Target, flagellar assembly factor FliW from Clostridia: MKIKTKFFGEIEVEEKQIINFVEGIPGFPEYERYVLINDEEVGFTFLQSIDEWSLCFITLPPATIVGDYSFDLSDEAVEKLELEKPEDAITLAILNIPEDFKKMTANLRAPIVINVKNNKGIQELLDGDNYSMKHQVFKGDV
Starting antibody, heavy chain (HC) then light chain (LC), each numbered sequentially: VH: EVQLVESGGGLVQPGGSLRLSCAASGFILSMYPMNWVRQAPGKGLEWVGFIAKGSTYKTTEYSTSVKGRFTISRDNSKNTLYLQMNSLRAEDTAVYYCARDGYYGPMEFWGQGTLVTVSS VL: DIQMTQSPSSLSASVGDRVTITCRASSSESLKHWYQQKPGKAPKLLIYDISNLASGVPSRFSGSGSGTDYTLTISSLQPEDFATYYCQQRYVSTFTFGQGTKLEIK

Computed backbone of the complex, before any changes:
């Protein structure tokens, strides 16, 4: 199927690639269907809405940002994802990329979680304050 | 710092060809969608064409005024964007800018431009 | 190509004046932006997605709009604001600029 995208123009994707966010992503509840587009240039993963071309979240795996990223999914999240095994889930942190690339932040407190066996996704808000919603990806280096 | 430097402009006859270059520094060119925009002397801005960020999809798009005559490409090893202009016409006379699209959709960084004059 | 209507085409104003420039886009679903261009210089991003100020843009600049109509406002004009202003819309991989508004000192 052909979809319109924010960064790649109009592209062809397969229906089996569609990820369903039954409740959407917070702030965008009406948009439930997304695809992942991997960028091998820098390792970004683009979570692109198939219904709104300008809606695209840029993500990285949290482990590439902080080495010991770990959390327990809530019982509600496990049920919504129909998750059978922990290894069936992948986790993505949404990035905020300002004009100054060095000021990039990642939302480590509300990861995207996707069950790769059924392509269901949620955004999970983690309890406590172990992780920041605006974690600086690059510590000031100059 | 982000910098874009256009080159390759000059005088060319109608029907001729010219290749413009846009050298990028301070960022990886293929990470961003890129545009060419032109401005005829004393006139407004006119979008010329778009190339998507680097991927296997290789998406390009052109304004109707240049489609079929102009081709956008890039060479990632040289961090350089190109505009191949064929079958040039007098109305193609303009300063040509390359511009980097931001992750929010606007053209956030621009080069200083290179002048193309199409005249017999 | 998609059409845009930008008005006025030129405007004379004094330092300290409030100035408003208007664009009509062809689609409510496009992303909508404003650029400033001074003579002999490349354009500079001013406002993106209707109302967001680009980095380093003074707060006297603001944008608003809904649907197809959107505006640029300068609340108190400064000497450095005399320039040509362009609106622009983007839909996927297609882009269109307004014809420009030349803002001149009175």
């Amino acid at each position: 199927m052909k979809i319109k995208t924010k960064f790649f123009g109009e592209i062809e994707v397969e229906e089996k690639q569609i990820i369903n966010f039954v409740e959407g992503i917070p702030g965008f509840p009406e948009y439930e269907r997304y695809v992942l587009i991997n960028d091998e240039e820098v390792g970004f993963t683009f979570l692109q809405s198939i219904d709104e071309w300008s809606l695209c979240f840029i993500t990285l795996p949290p482990a590439t940002i902080v080495g010991d990223y770990s959390f327990d999914l809530s019982d509600e999240a496990v049920e919504k994802l129909e998750l059978e095994k922990p290894e069936d889930a992948i986790t993505l942190a949404i990035l905020n990329i300002p004009e100054d690339f060095k000021k990039m932040t990642a939302n480590l407190r509300a990861p995207i979680v996707i069950n790769v066996k059924n392509n269901k996704g949620i955004q999970e808000l983690l309890d406590g304050d172990n992780y920041s919603m605006k974690h600086q990806v690059f510590k000031g280096d100059v | 710092e982000v910098q874009l430097v256009e080159s390759g402009g000059g005088l060319v006859q109608p029907g001729g060809s010219l290749r413009l270059s846009c050298a990028a520094s301070g960022f990886i060119l293929s990470m961003y969608p890129m545009n060419w925009v032109r401005q005829a002397p004393g006139k407004g801005l006119e979008w010329v064409g778009f190339i998507a960020k680097g991927s296997t999809y290789k998406t390009t798009e052109y304004s109707t005024s240049v489609k079929g005559r102009f081709t956008i490409s890039r060479d990632n090893s040289k961090n350089t964007l190109y505009l191949q202009m064929n079958s040039l016409r007098a109305e193609d006379t303009a300063v040509y800018y390359c511009a980097r699209d931001g992750y929010y959709g606007p053209m956030e960084f621009w080069g200083q431009g290179t002048l193309v004059t199409v005249s017999s | 190509d998609i059409q845009m209507t930008q008005s006025p085409s030129s405007l004379s104003a004094s330092v300290g004046d409030r100035v408003t420039i208007t664009c009509r886009a062809s689609s409510s679903e496009s992303l909508k932006h404003w650029y400033q261009q001074k003579p002999g210089k490349a354009p500079k991003l001013l406002i993106y997605d209707i109302s967001n100020l680009a980095s380093g843009v003074p707060s006297r600049f603001s944008g608003s709009g809904s649907g197809t109509d959107y505006t640029l406002t300068i609340s108190s004009l400064q000497p450095e604001d005399f320039a040509t202003y362009y609106c622009q819309q983007r839909y996927v991989s297609t882009f269109t600029f307004g014809q420009g508004t030349k803002l001149e000192i009175k």
All structures and binding outcomes described here were computed, and none was measured.

Step 1 started from the design above as the running best and made four swaps: K53I and T59M in HC, L31W and Y91M in LC. The new version was predicted to bind far worse, so the running best stayed. HC K53 had formed a salt bridge with the target's D39, paired backbone to backbone with F7 and packed on F7, F8 and F46. The T59 side chain had hydrogen-bonded to the backbone of F8, LC L31 had packed on W53 and S54, and LC Y91 had hydrogen-bonded to K4. The model could not place the new side chains reliably. Isoleucine is shorter than lysine and uncharged, so poorer reach at HC 53 may have contributed, but the four swaps cannot be separated.

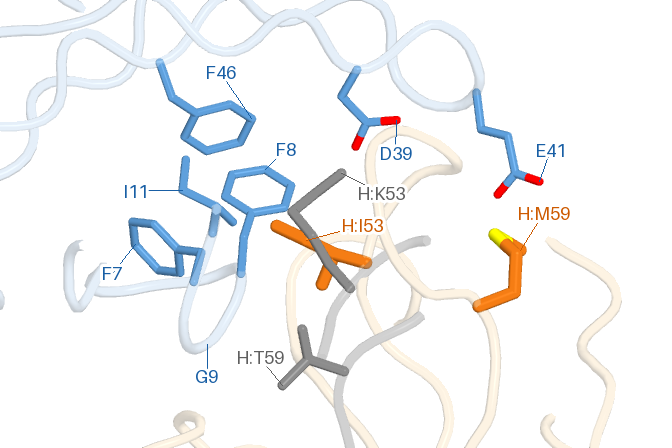
Close-up of HC K53I and T59M with target residues including F7, F8, D39 and F46; the old side chains are gray, the new ones orange and the target's residues blue. Each close-up shows one of several predicted models, with close polar atoms joined by dashes; the description keeps to bonds found in a majority of the models.

Step 2 combined HC Y57L, E108S and F109Y with LC E29P. It was far inferior by the score, and none of it was kept. HC Y57 had packed on the target's F8 and I11, and the backbone of LC E29 had hydrogen-bonded to W53. HC E108 had sat near E99, a like charge, while F109 had no steady contact. No dependable pose emerged for the replacements. Removing the like charge at HC 108 should, if anything, have helped, so the fault probably lay among the other three swaps; the contacts do not show which.

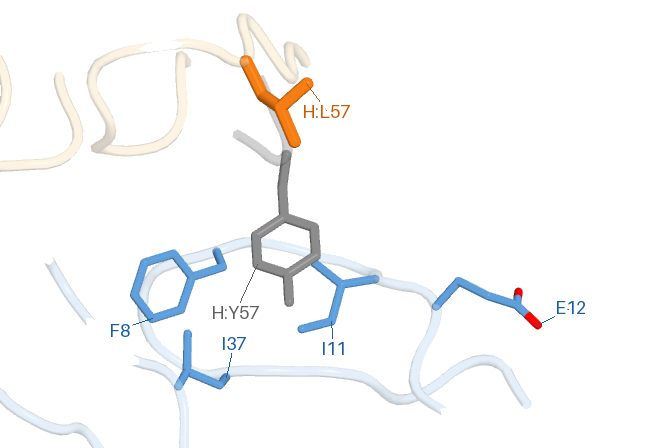
Close-up of HC Y57L, laid onto the earlier design's pose, with target residues F8, I11, E12 and I37.

Step 3 brought in HC K53R and E108D with LC Y91I and V92A. This version was predicted to bind better, and all four swaps were carried forward. HC R53 kept every contact of the lysine, including the salt bridge with the target's D39. D108 no longer sat close to E99, and easing that repulsion may have helped. LC I91 lost the hydrogen bond to K4 and only grazed W53, while A92 still packed on K4 and W53 but not G9. Nearby, HC S55 gained hydrogen bonds to E41 through both backbone and side chain, and T56 gained one to E40. In exchange, the T59 and Y104 side chains lost their bonds to the backbones of F8 and I97. No single swap can be credited.

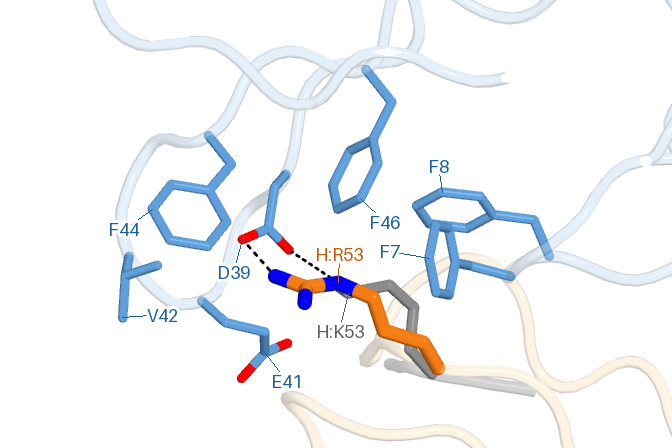
Close-up of HC K53R with target residues including F7, F8, D39 and F46.

Step 4 tried HC P33H, A52P and Y104F with LC A92L. It underperformed the running best in silico by a wide margin and was dropped. HC P33 had packed on the target's F7 and A52 on F8. Y104 now packed on P98 and E99 and hydrogen-bonded to E99, and LC A92 rested on K4 and W53. The new side chains had no trustworthy placement. Phenylalanine lacks tyrosine's hydroxyl and cannot make that side-chain hydrogen bond, a possible part of the loss.

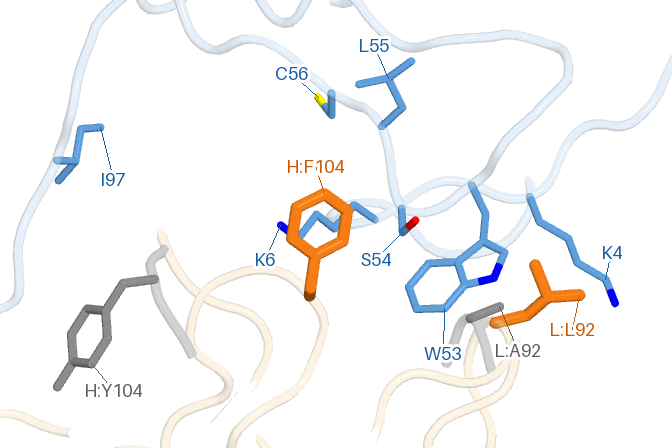
Close-up of HC Y104F and LC A92L, laid onto the earlier design's pose, with target residues including K4, W53 and I97.

Step 5 paired two HC swaps, P33M and S55Y. By the model, the result was far less likely to bind, and the running best was unchanged. P33 had packed on the target's F7, while S55 had hydrogen-bonded to E41 through backbone and side chain alike. Neither replacement settled into a reliable pose. Tyrosine is much larger than serine, so crowding beside E41 is a plausible cause, though P33M may share the blame.

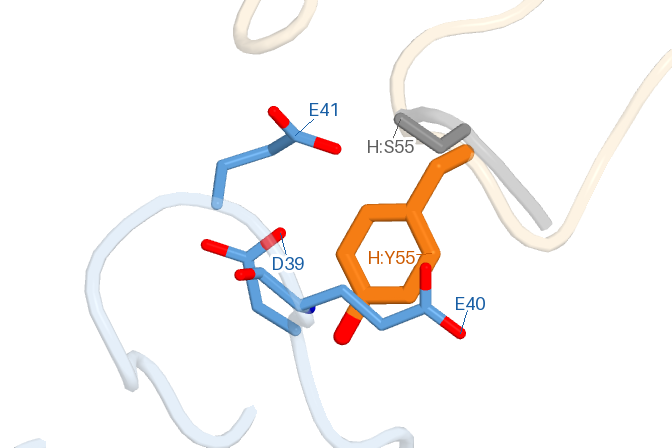
Close-up of HC S55Y, laid onto the earlier design's pose, with target residues D39, E40 and E41.

Step 6 made HC T56Y and LC A92L together. Binding was predicted to be greatly impaired, and both swaps were discarded. This time the pose was clear. HC Y56 merely brushed the target's E40, losing threonine's hydrogen bond, while LC L92 packed on K4 and W53 just as alanine had. HC Y104 even gained packing on I97. The lost bond may have mattered, but these contacts do not explain so large a drop.

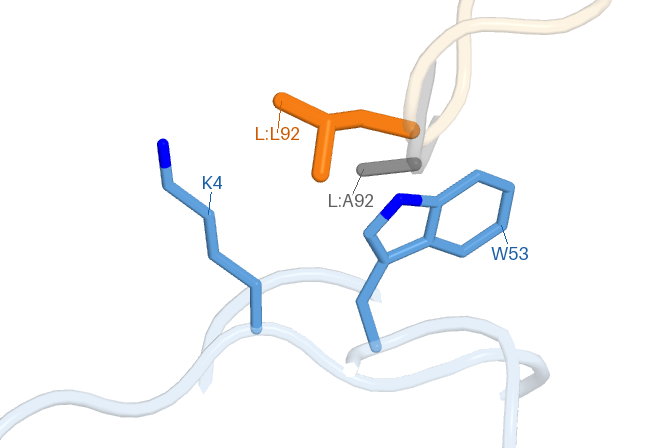
Close-up of LC A92L with target residues K4 and W53.

Step 7 changed HC Y32F, R53S and Y103R along with LC A92I. The outcome was far worse than the running best, by the score, and nothing was retained. HC Y103 had packed on the target's F7, I58 and I97, R53 had held D39 and the phenylalanines F7, F8 and F46, and Y32 had only skimmed F101. LC A92 had packed on K4 and W53. The new contacts could not be determined with confidence. Arginine at HC 103 would bring a charge to a nonpolar patch, which probably suited it poorly, though three other swaps came with it.

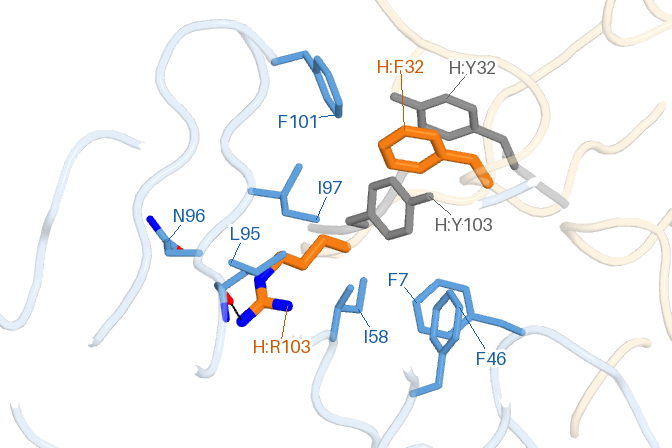
Close-up of HC Y103R and Y32F with target residues including F7, I58, I97 and F101.

Step 8 tested HC A52T with Y104F. It was predicted to bind far worse, leaving the running best in place. A52 had packed on the target's F8, and Y104 had packed on P98 and E99 with a hydrogen bond to E99. The model gave no firm position for either new residue. Threonine is bulkier and more polar than alanine, which may not have suited the space beside F8. Y104F had now appeared in two losing steps, but never alone.

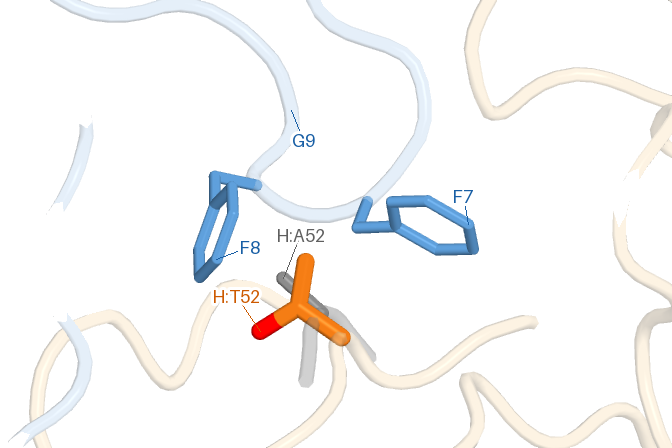
Close-up of HC A52T with target residues F7, F8 and G9.

Step 9 put four swaps into HC: R53N, T56K, Y57F and Y103E. The combination was far inferior in silico and was not adopted. R53 had bridged to the target's D39 and covered F7, F8 and F46. T56 had hydrogen-bonded to E40, Y57 had packed on F8, I11 and I37, and Y103 had packed on F7, I58 and I97. The replacements' contacts stayed unresolved. Glutamate would set a negative charge against the nonpolar patch under Y103, a likely handicap, but its share cannot be isolated.

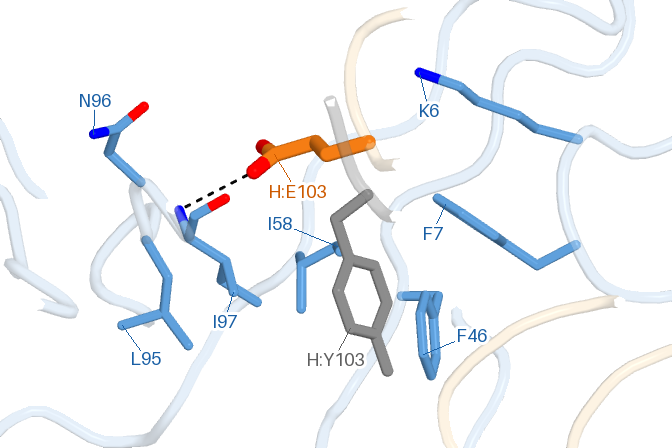
Close-up of HC Y103E with target residues including F7, I58 and I97.

Step 10 joined HC R53M, Y57R and Y103G to LC I91L. The model rated it much less likely to bind, and the running best stood. Before the swaps, HC R53 and Y57 had covered the target's F8 from neighboring positions, Y103 had packed on F7, I58 and I97, and LC I91 had barely met W53. Again there was no reliable pose to read. Glycine has no side chain to replace tyrosine's packing, so Y103G may have been costly.

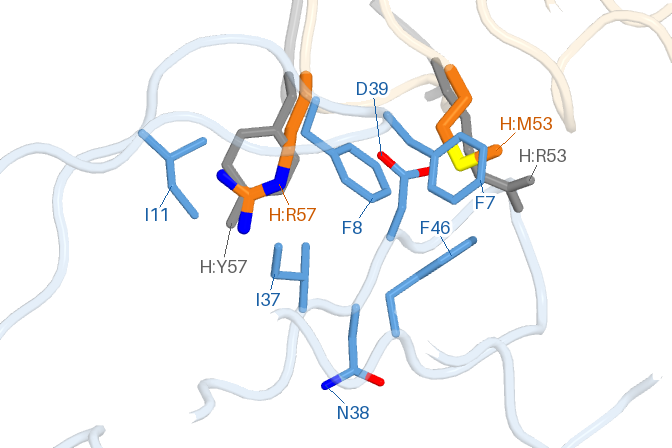
Close-up of HC R53M and Y57R with target residues including F7, F8, I11 and D39.

Step 11 combined HC R53M, T56K and Y57V with LC I91V. It was predicted to bind better, and all four swaps joined the running best. HC M53 gave up the salt bridge with the target's D39 but kept the backbone pairing with F7 and packed on F7, F8, V42 and F46. K56 formed a salt bridge with E40. V57 lost most of tyrosine's packing and only touched F8 lightly, and LC V91 still grazed W53. The hydrogen bonds of HC S55 moved from E41 to D39. Methionine's long, nonpolar side chain probably suited the phenylalanines, although R53M had also been part of the preceding loss, so its company mattered.

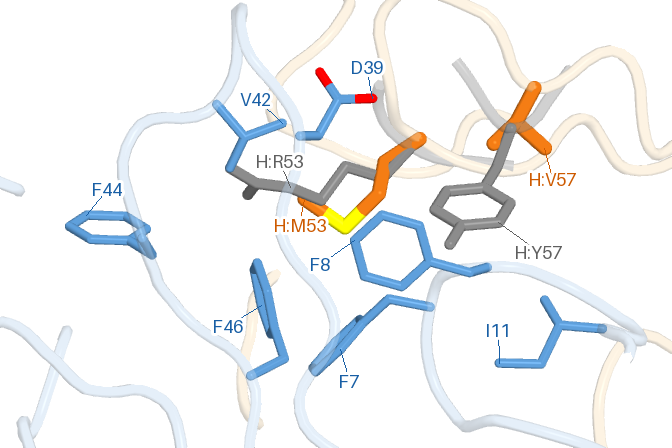
Close-up of HC R53M and Y57V with target residues including F7, F8, V42 and F46.

Step 12 introduced HC S30H, P33Y and S55Y with LC R90Y. Predicted binding was far worse, and all four were rejected. HC S30 had hydrogen-bonded to the target's E41, P33 had packed on F7, and S55 had bonded to D39 while packing on E41. The LC R90 side chain had hydrogen-bonded to the backbone of K6 and packed on W53. No new contact could be trusted. The three HC replacements were all larger than the originals, so crowding is a reasonable guess.

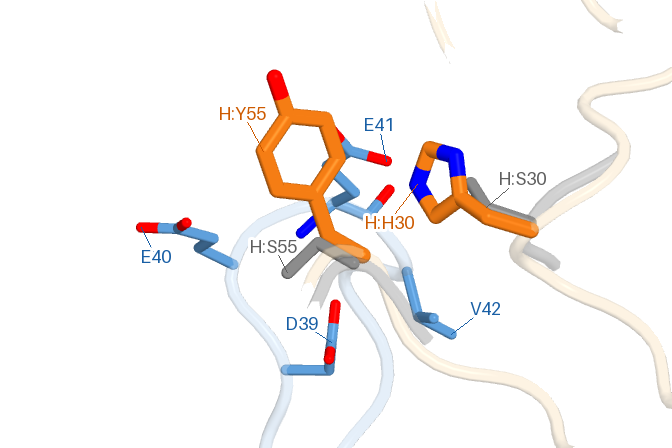
Close-up of HC S55Y and S30H, laid onto the earlier design's pose, with target residues D39, E40, E41 and V42.

Step 13 swapped HC K56R and LC S30G. The pair outperformed the running best in silico and was carried forward. HC R56 exchanged the salt bridge with the target's E40 for packing on F8 and a side-chain hydrogen bond to the backbone of N38. LC G30 lightly touched W53, where serine had made no steady contact. Elsewhere, the HC Y103 backbone gained a hydrogen bond to K6, and the Y104 side chain regained one to the backbone of I97, while T59 lost its packing on G9. Arginine's large, polar side chain may have favored this mix of packing and hydrogen bonding, but LC S30G could also have contributed.

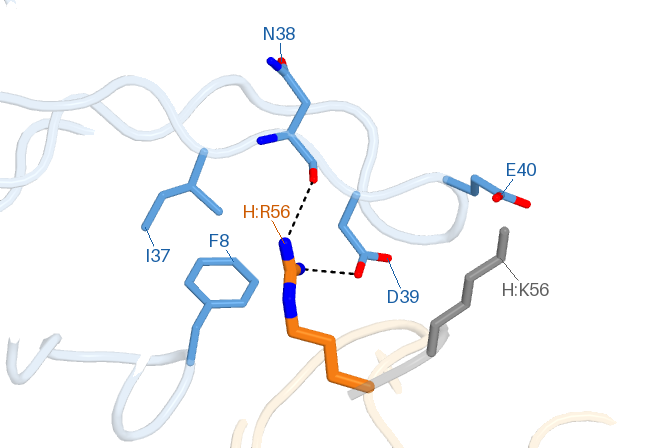
Close-up of HC K56R with target residues F8, I37, N38, D39 and E40.

Step 14 made HC G102L and Y104S. It was far inferior by the score, so both were dropped. Here the contacts were readable: L102 moved from glycine's light touch on the target's F7 to packing on E99, while S104 lost the hydrogen bond to I97 and barely met that residue. D108 also came near E99, like charge to like. Serine is small and has no aromatic ring, so weaker packing on I97 probably contributed.

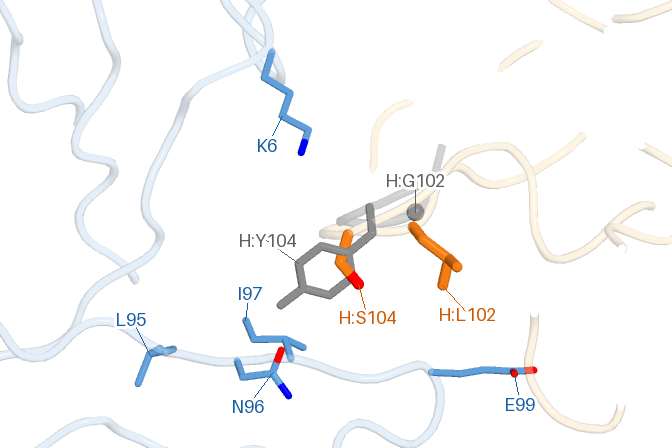
Close-up of HC Y104S and G102L with target residues including N96, I97 and E99.

Step 15 replaced two HC glycines, G54Y and G102M. The model predicted much poorer binding, and the running best kept both glycines. G54 had lightly touched the target's D39, E41 and V42, and G102 had skimmed F7. The larger residues could not be positioned with confidence. Both swaps added a sizable side chain where there had been none, and crowding may explain the loss.

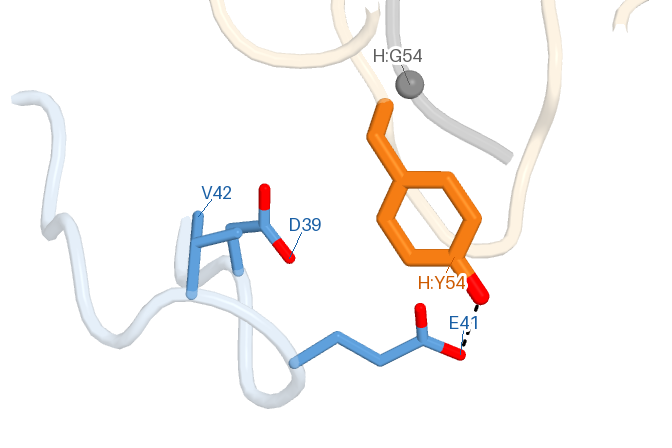
Close-up of HC G54Y with target residues D39, E41 and V42.

Step 16 set HC A52N beside G54I. It was predicted to impair binding severely, and neither swap was kept. A52 had packed on the target's F8, with G54 close to D39, E41 and V42. The model left the new arrangement uncertain. Asparagine is larger and more polar than alanine, a doubtful match for F8, and isoleucine added bulk at 54; either could have done the damage.

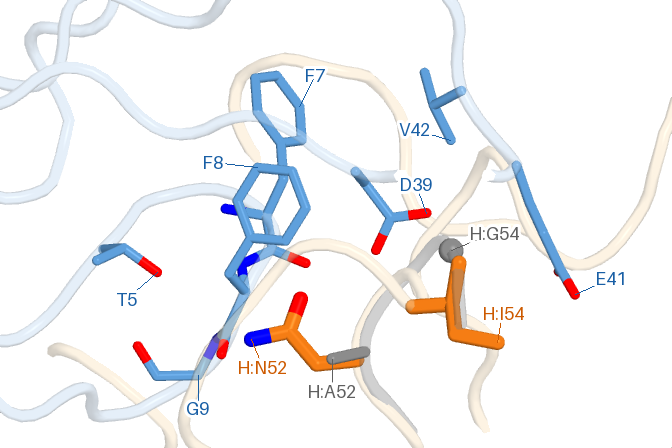
Close-up of HC G54I and A52N, laid onto the earlier design's pose, with target residues including F7, F8, D39 and V42.

The best design overall was the one from step 13, predicted to bind far better than the start. It carried K53M, T56R, Y57V and E108D in HC, and S30G, Y91V and V92A in LC: VH: EVQLVESGGGLVQPGGSLRLSCAASGFILSMYPMNWVRQAPGKGLEWVGFIAMGSRVKTTEYSTSVKGRFTISRDNSKNTLYLQMNSLRAEDTAVYYCARDGYYGPMDFWGQGTLVTVSS VL: DIQMTQSPSSLSASVGDRVTITCRASSSEGLKHWYQQKPGKAPKLLIYDISNLASGVPSRFSGSGSGTDYTLTISSLQPEDFATYYCQQRVASTFTFGQGTKLEIK

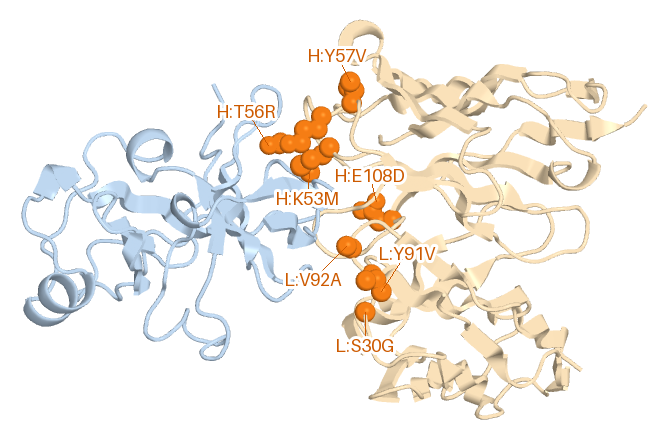
The whole final complex, with the target pale blue, the binder pale orange and the side chains that differ from the start shown as orange spheres.

For this target, the predictions favored a heavy chain that covered F7 and F8 closely. At HC 53 they favored a long side chain: lysine, arginine and methionine all appeared in running bests, whereas isoleucine, serine and asparagine appeared only in losing sets. P33 and A52 were best left compact, since every replacement tried there lost, though always in company. HC Y103 suited the nonpolar patch of F7, I58 and I97, where arginine, glutamate and glycine all came with losses. Y104 was best kept for its packing and hydrogen bonding near I97 and E99. Small residues were favored at HC 54, 55 and 102, and S55 also supplied hydrogen bonds to D39 or E41. HC 56 accepted lysine and then arginine, close to the acidic E40, while tyrosine there came with a loss. HC 57 could shrink to valine in the right company, and aspartate was the favored choice at HC 108, near E99.

In LC, the predictions favored keeping L31 against W53, and R90 for K6 and W53. Position 91 tolerated small nonpolar residues, and alanine at 92 was favored over leucine or isoleucine. What to avoid, then, was bulk at the tight positions and charge against the nonpolar patch. Because every step changed at least two residues, these remain leanings for each position, not proven rules.